User: The target is a bacterial FMN reductase.
Target sequence: MQGFHVVGLGGTLRPTSTTSRLLTAALDRAAAAGARTTLLTGEAIDFPNFDPEASVPNARVDHFVATIRSADAILIGSPGYHGTLSGLVKNALDHVEMTHGDARVYFDGVPVGLVATAAGWQAAVTTLQALRGIVHALRGWPTPIGIAVNSAGGGDVVAEAAPQIDLMMGQIARFLRN
Starting binder: MSREEVIEWMEEDIEYLKRQFMAGLEEALDKGDFDDAEEVYRFYEYQMEQVAESWLRFFELRRRRRR

Predicted structure:
């Protein structure tokens, strides 16, 4: 991935969350392949509610939008809450609307790797499904394989997800080379 | 991008999903947990659908670049 910028976004307000650790593990694969990486998590995505009718200066939003504009590939990770992705991550994604007038609108032509974590397989899968719908609406290409993690199990779920992370990051690399 | 490369990518995705499905199914059957076996099947069905969707989007994106 030499010469590419891979941007991860999501997680929770806690830097030690399973979702944030999974995003970091995936970004480490990109970095080992020669990519520049950026992780937008916690306070970096903690914005006021998106308002399409108001344009209020916000340094965190400006940084987020600028980082999205520079991304060659995107990773999105969210915990599953109440049948879908978190409000924190959804609100951050709503701010991608700020790029509606760009030459590259939203995620158009951008490969997107998705990570969903939840207590229970069905909750993790449902969250992954919601994320894919958002990526399609933002004109991105979701990788064929996304990562759904059941965080209720014992053991090191990040280590257990390594084969899935390797496969997903390989699909991003193939997209970028072709 | 060659036709053979696309076929190889599809084969890798299918083989990955088959392994995940068989591993999950074996675990559920060893426990005698048929509700869990049904969840394993629904997860596999979902993943196969998403692999197909992503390949169709990939062809759409490449068709648009050629125009």
């Amino acid at each position: 991935m030499q010469g590419f910028h891979v941007v991860g976004l999501g997680g929770t307000l806690r830097p030690t969350s399973t979702t944030s650790r999974l995003l970091t593990a995936a970004l480490d694969r990109a970095a080992a392949a020669g990519a520049r990486t950026t992780l937008l998590t916690g306070e970096a995505i903690d914005f006021p509610n998106f308002d399409p009718e108001a344009s209020v200066p916000n340094a965190r939003v400006d940084h987020f939008v600028a980082t999205i504009r520079s991304a060659d590939a995107i990773l999105i990770g969210s915990p599953g809450y109440h049948g879908t992705l978190s409000g924190l991550v959804k609100n951050a994604l709503d701010h991608v609307e700020m790029t509606h007038g760009d030459a590259r609108v939203y995620f158009d032509g951008v490969p997107v790797g998705l990570v969903a974590t939840a207590a229970g397989w069905q909750a993790a899968v449902t969250t992954l499904q919601a994320l894919r719908g958002i990526v399609h609406a933002l004109r991105g290409w979701p990788t064929p394989i996304g990562i759904a993690v059941n965080s209720a199990g014992g053991g090191d779920v990040v280590a257990e997800a390594a084969p899935q992370i390797d496969l997903m990051m390989g699909q991003i690399a193939r997209f970028l080379r072709n | 991008m060659s036709r053979e490369e696309v076929i190889e990518w599809m084969e890798e995705d299918i083989e990955y999903l088959k392994r995940q499905f068989m591993a999950g199914l074996e675990e559920a059957l060893d426990k005698g947990d048929f509700d869990d076996a049904e969840e394993v099947y629904r997860f596999y069905e979902y993943q196969m659908e998403q692999v197909a969707e992503s390949w169709l989007r990939f062809f759409e994106l490449r068709r648009r670049r050629r125009r």

Reply: Every structure and effect described here comes from computational prediction rather than measurement.

User: Does S54T undermine what the starting binder does well?

Reply: Yes, it is predicted to undermine it severely. S54, on the binder's second helix, hydrogen-bonds to the target's R132, W141 and P142 and rests against P144. With threonine, no reliable binding pose emerges. The hydroxyl remains, so the added methyl is probably too bulky for this spot.

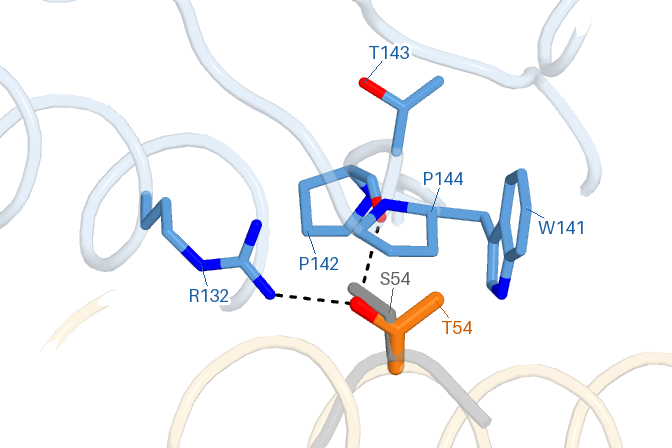
S54T beside target R132, W141 and P144, with the old side chain gray, the new one orange and target residues blue. Each close-up shows one of several predicted models, with close polar atoms joined by dashes; the discussion ignores those that don't recur across predictions.

User: Do W9D, Q47F, E53W and R62M together make the binder less effective?

Reply: Yes, far less effective in the prediction, with no dependable pose. The swaps remove W9's packing on target R174 and N178, E53's salt bridge to R132, and R62's hydrogen bonds to the F175 and N178 backbone. They also put a large ring where Q47 only grazes target G146. Any of these could be responsible.

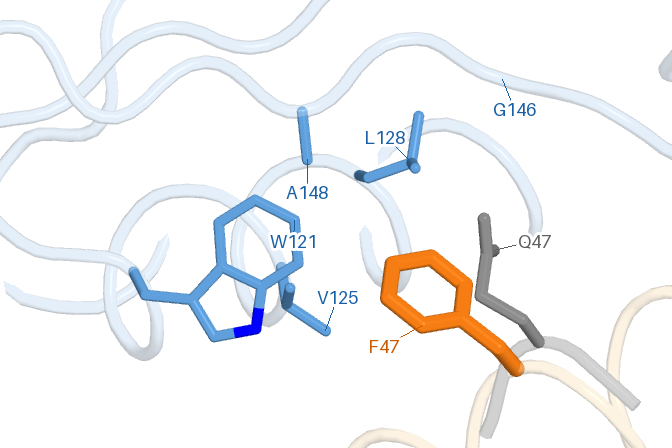
Q47F with target W121, V125, L128, G146 and A148.

User: Does the W9Y and L17A variant show enhanced affinity?

Reply: No, predicted affinity is diminished. On the binder's first helix, tyrosine keeps W9's contact with target R174 but misses N178, while alanine gives up L17's contact with target I145. Both swaps shrink a packing side chain, which may explain the loss.

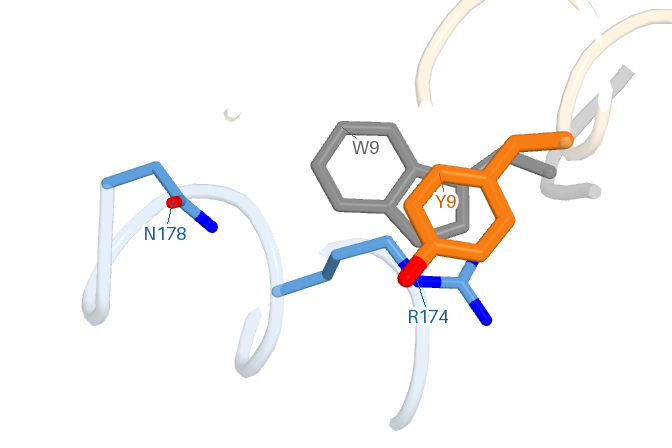
W9Y with target R174 and N178.

User: Hypothetically, would Y16F make binding worse or better?

Reply: Better, by prediction, so it becomes the running best. Y16 on the first helix packs against target L167, and phenylalanine also reaches P163 and Q164. Without its hydroxyl, the ring seems to settle more fully onto this largely nonpolar patch. Binder E39 and F43 also gain contacts with target W121.

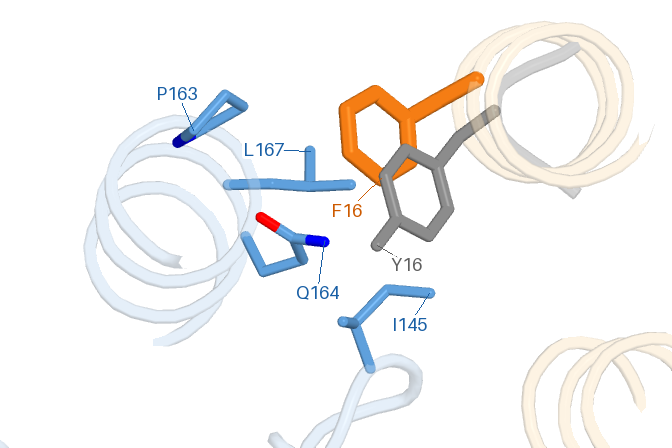
Y16F with target I145, P163, Q164 and L167.

User: Do Y46F and R65A undermine the running best?

Reply: Yes, the pair is expected to weaken binding. F46 covers the same target residues as tyrosine, V125, L128 and Q129, and position 65 has no lasting contact either way. Elsewhere, binder W55 loses its packing on target W141 and P144. The local contacts do not reveal which swap matters.

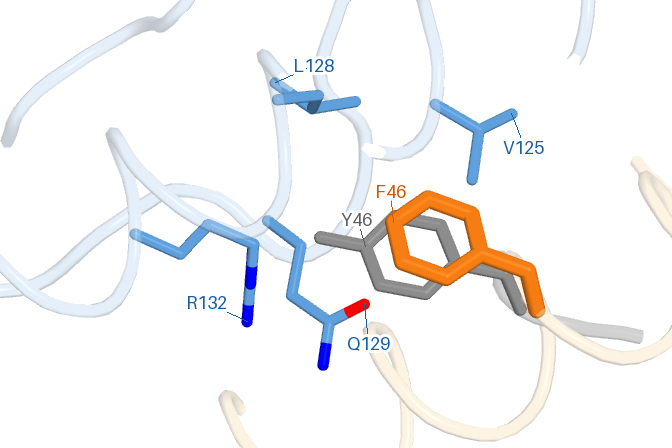
Y46F with target V125, L128, Q129 and R132.

User: Does F58Y render the binder less effective?

Reply: Yes, much less effective as modelled. Either ring, late in the second helix, packs on target W141 and F175, but with tyrosine the binder's R62 loses contacts with F175 and N178. A hydroxyl may sit poorly by these aromatic residues and disturb the neighboring interface.

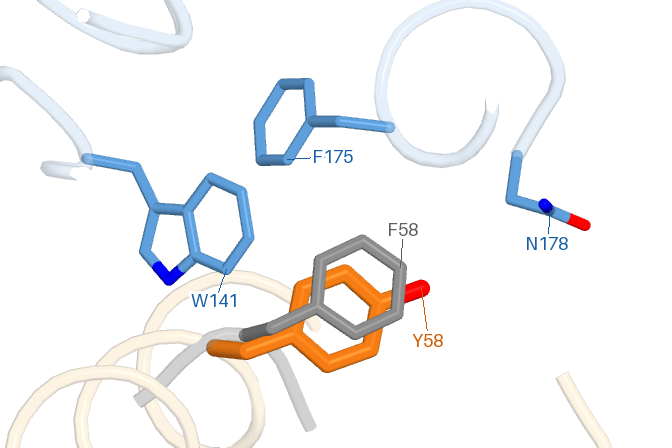
F58Y with target W141, F175 and N178.

User: Does F16M enhance affinity over the running best?

Reply: No, computed affinity falls. Methionine still touches target L167 but loses P163 and Q164. A flexible nonpolar chain apparently covers this patch less well than phenylalanine's flat ring.

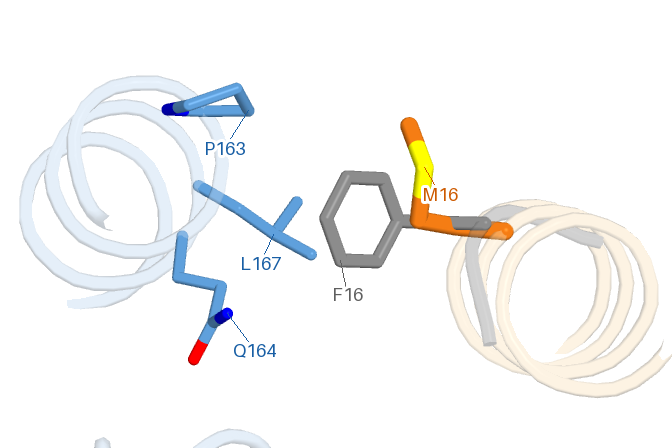
F16M with target P163, Q164 and L167.

User: Would E27I make binding worse or better?

Reply: Better, according to the prediction, and it joins Y16F in the running best. Neither residue at this first-helix position keeps contact with the target, and binder E39 even loses its hydrogen bond to the target's W121 backbone. The contacts do not explain the gain.

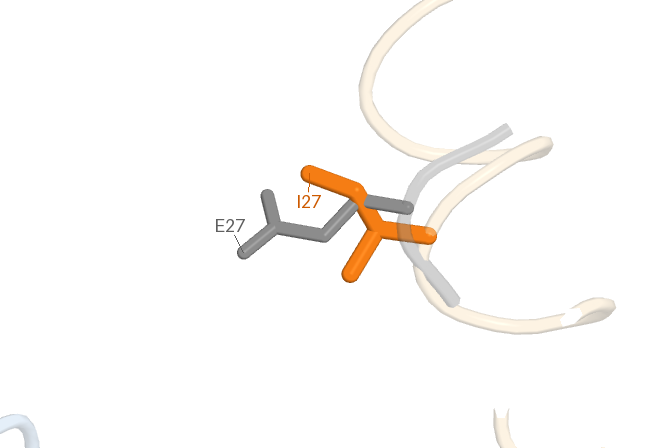
E27I, with no target residue near enough to be drawn.

User: Do Q47M and Q50D undermine what the running best does well?

Reply: Yes, they lower predicted binding. In the middle of the second helix, M47 only brushes the target, as glutamine does. D50 gains a salt bridge to target R132 and a hydrogen bond to Q129, but binder W9, F43 and Y46 each lose some packing. The new charge pair does not appear to compensate.

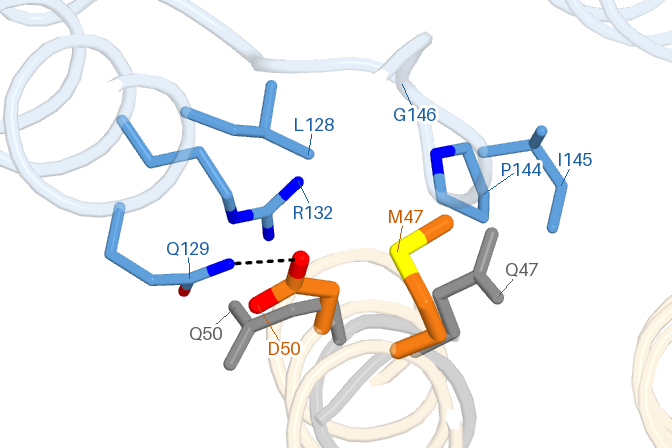
Q50D and Q47M with target L128, Q129, R132, P144 and G146.

User: Do Y46H and L61G make the binder less effective?

Reply: Yes, it is predicted to be far less effective, with no trustworthy pose. Histidine offers a smaller, more polar ring where Y46 lies on target V125, L128 and Q129. L61 only skims target W141, but glycine could loosen the binder's helix. Either swap may contribute.

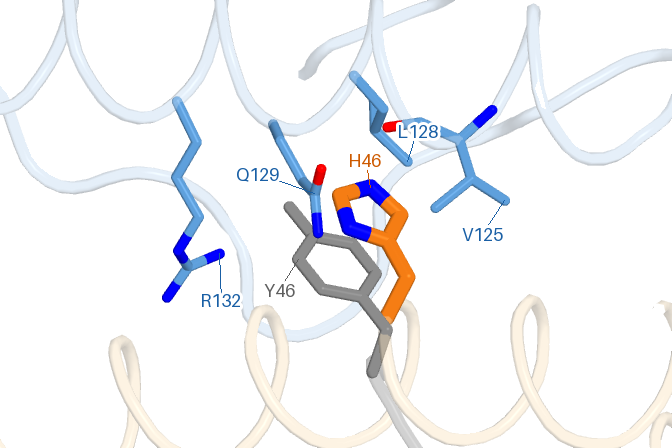
Y46H, laid onto the earlier design's pose, with target V125, L128, Q129 and R132.

User: Does the Y46R and E53N variant show enhanced affinity?

Reply: No, expected affinity drops sharply, and the model cannot place the binder with confidence. Arginine replaces a packing ring with a positive charge near target R132, while asparagine cannot form E53's salt bridge to that same residue. Both changes plausibly suit this region poorly.

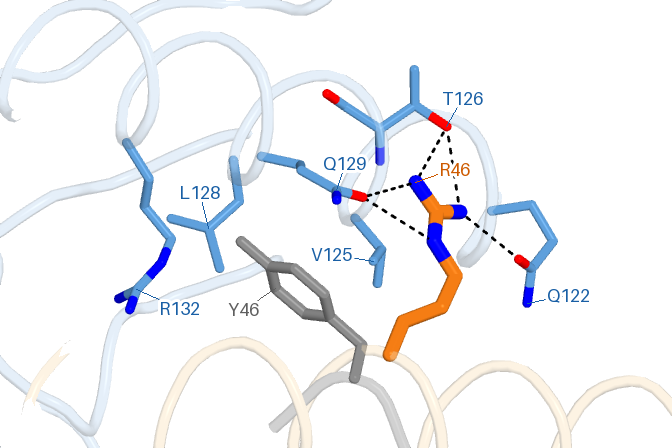
Y46R with target V125, L128, Q129 and R132.

User: Would M1Q, D13N, F16V and E53D together make binding worse or better?

Reply: Much worse in the prediction, which yields no reliable pose. M1 hardly meets the target, but D13 hydrogen-bonds to target Q171, F16 covers the patch around L167, and E53 reaches R132 and H136. Valine and aspartate may be too short to do the same jobs, though no swap is isolated.

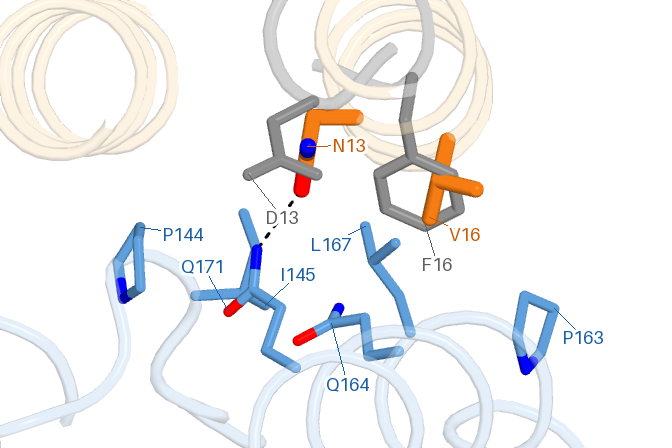
F16V and D13N with target P163, Q164, L167 and Q171.

User: Do D36E and R63Q undermine the running best?

Reply: No, they are predicted to build on it, and both are kept. They lie toward opposite ends of the second helix. D36 grazes target W121, whereas E36 has no persistent contact, and neither does R63 or Q63. The contacts leave this improvement unexplained.

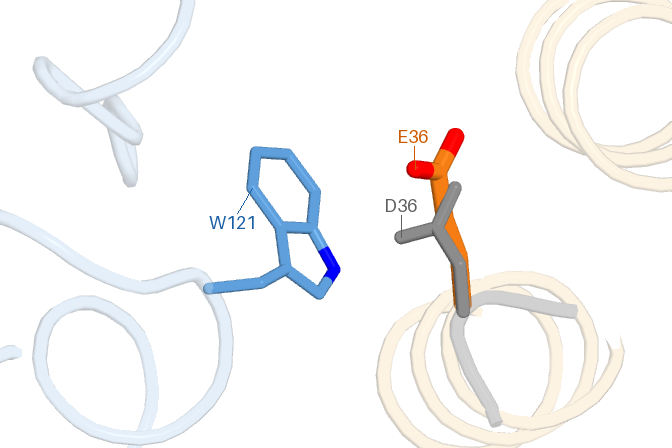
D36E with target W121.

User: Do F43E, E53D, S54E and R57Q render the binder less effective?

Reply: Yes, far less effective by prediction, with no convincing pose. E43 puts a charge where phenylalanine packs on target W121, V125 and A148, and E54 puts a long charged chain in serine's apparently snug site. The variant also shortens E53 and replaces R57, which lies on target W141, so several causes are possible.

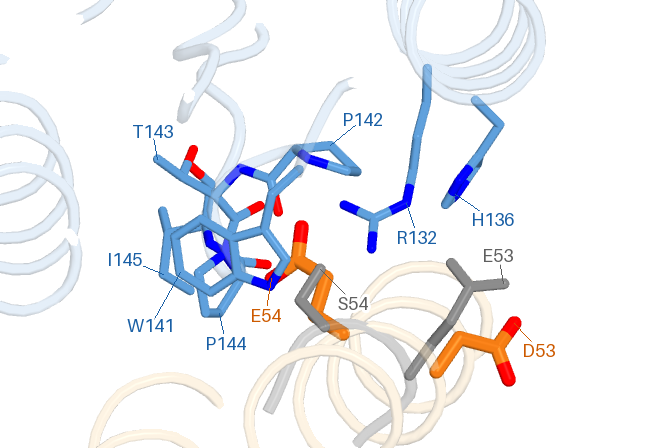
S54E and E53D, laid onto the earlier design's pose, with target R132, H136, W141 and P144.

User: Does combining F16V, Q20Y, Q50E and L61F enhance affinity?

Reply: No, modelled affinity is greatly diminished despite new contacts. Y20 packs on target P163 and Q164, E50 forms a salt bridge with R132, and F61 lies against G140, W141 and F175. However, V16 retains only L167, and binder R57 leaves W141. Losing the ring at 16 is a plausible cause, given F16M, but the other swaps may contribute.

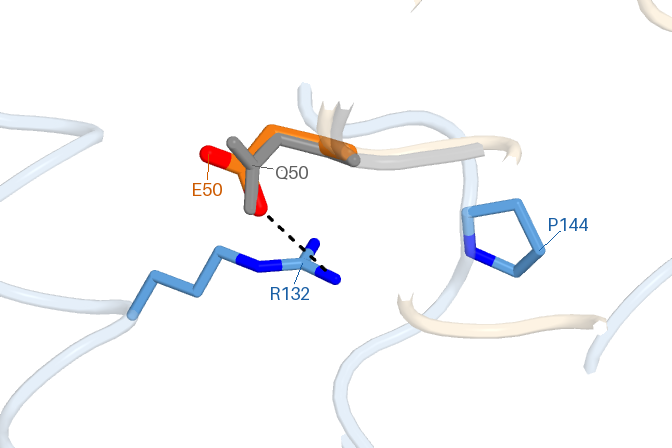
Q50E with target R132 and P144.

User: Would Q20E, A23K, G24H and Q50A make binding worse or better?

Reply: Better, as computed, and all four enter the running best. On the first helix, E20 preserves the hydrogen bond to target Q164, K23 makes no lasting contact, and H24 adds packing on W121, as does binder Y44. A50 gives up a side-chain hydrogen bond to target R132 but keeps its packing and backbone bond there. Fuller coverage of W121 may drive the gain, though no single swap can be credited.

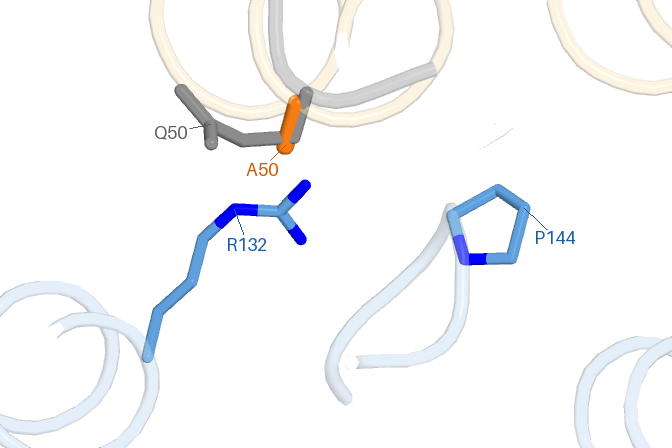
Q50A with target R132 and P144.

User: Do E39L, F43Y, E53D and S54A undermine the running best?

Reply: Yes, predicted binding weakens. L39 adds contact with target Q122, but Y43 loses L128, and binder Y44 leaves W121. D53 forfeits the salt bridge to target R132 and the hydrogen bond to H136. A54 still fits against W141 and P144 but lacks serine's hydrogen bonds to R132 and P142. These lost polar links probably account for part of the decline.

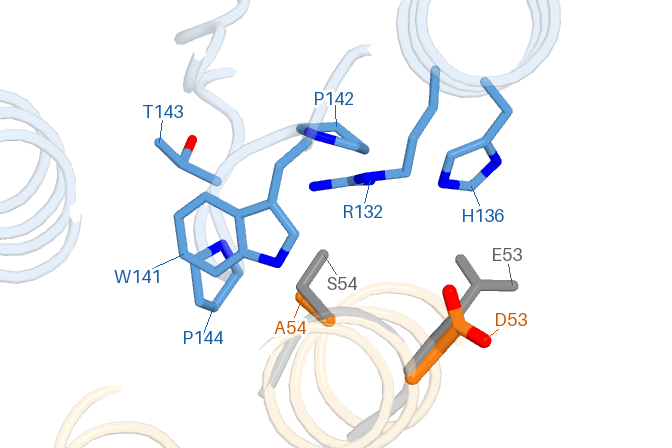
S54A and E53D with target R132, H136, W141 and P144.

User: Which design comes out best overall?

Reply: The one carrying Y16F, Q20E, A23K, G24H, E27I, D36E, Q50A and R63Q. It is predicted to bind far better than the starting binder, with a confidently modelled interface.
Final binder: MSREEVIEWMEEDIEFLKREFMKHLEIALDKGDFDEAEEVYRFYEYQMEAVAESWLRFFELRQRRRR

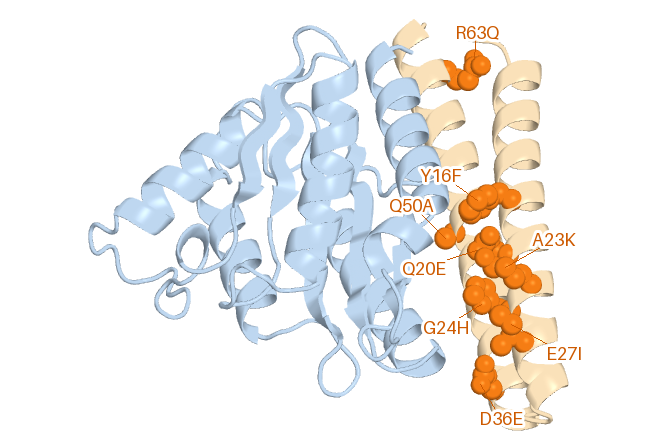
The final complex, with the target pale blue, the binder pale orange and side chains that differ from the start as orange spheres.

User: What does this target want from a binder?

Reply: The predictions favor aromatic packing around a polar center. Single swaps give the clearest evidence: phenylalanine at binder position 16 for target P163, Q164 and L167, phenylalanine at 58 for W141 and F175, and a small serine at 54 to hydrogen-bond with R132 and the W141 and P142 backbone.

Combined swaps suggest keeping binder E53, long enough to reach target R132 and H136, along with F43 and Y46 on V125 and L128, W9 on R174, and H24 against W121. Binder E12, D13, E20 and R62 supply further polar links, to target R174, Q171, Q164 and the F175 and N178 backbone, respectively.

The predictions disfavor extra bulk at binder position 54, a hydroxyl on the ring at 16 or 58, and losing the ring at 16. With less certainty, they also argue against shortening E53, replacing the rings at 43 or 46 with charged residues, and placing an acid at 50, where a salt bridge to target R132 appears only in weaker-ranked variants and alanine is enough.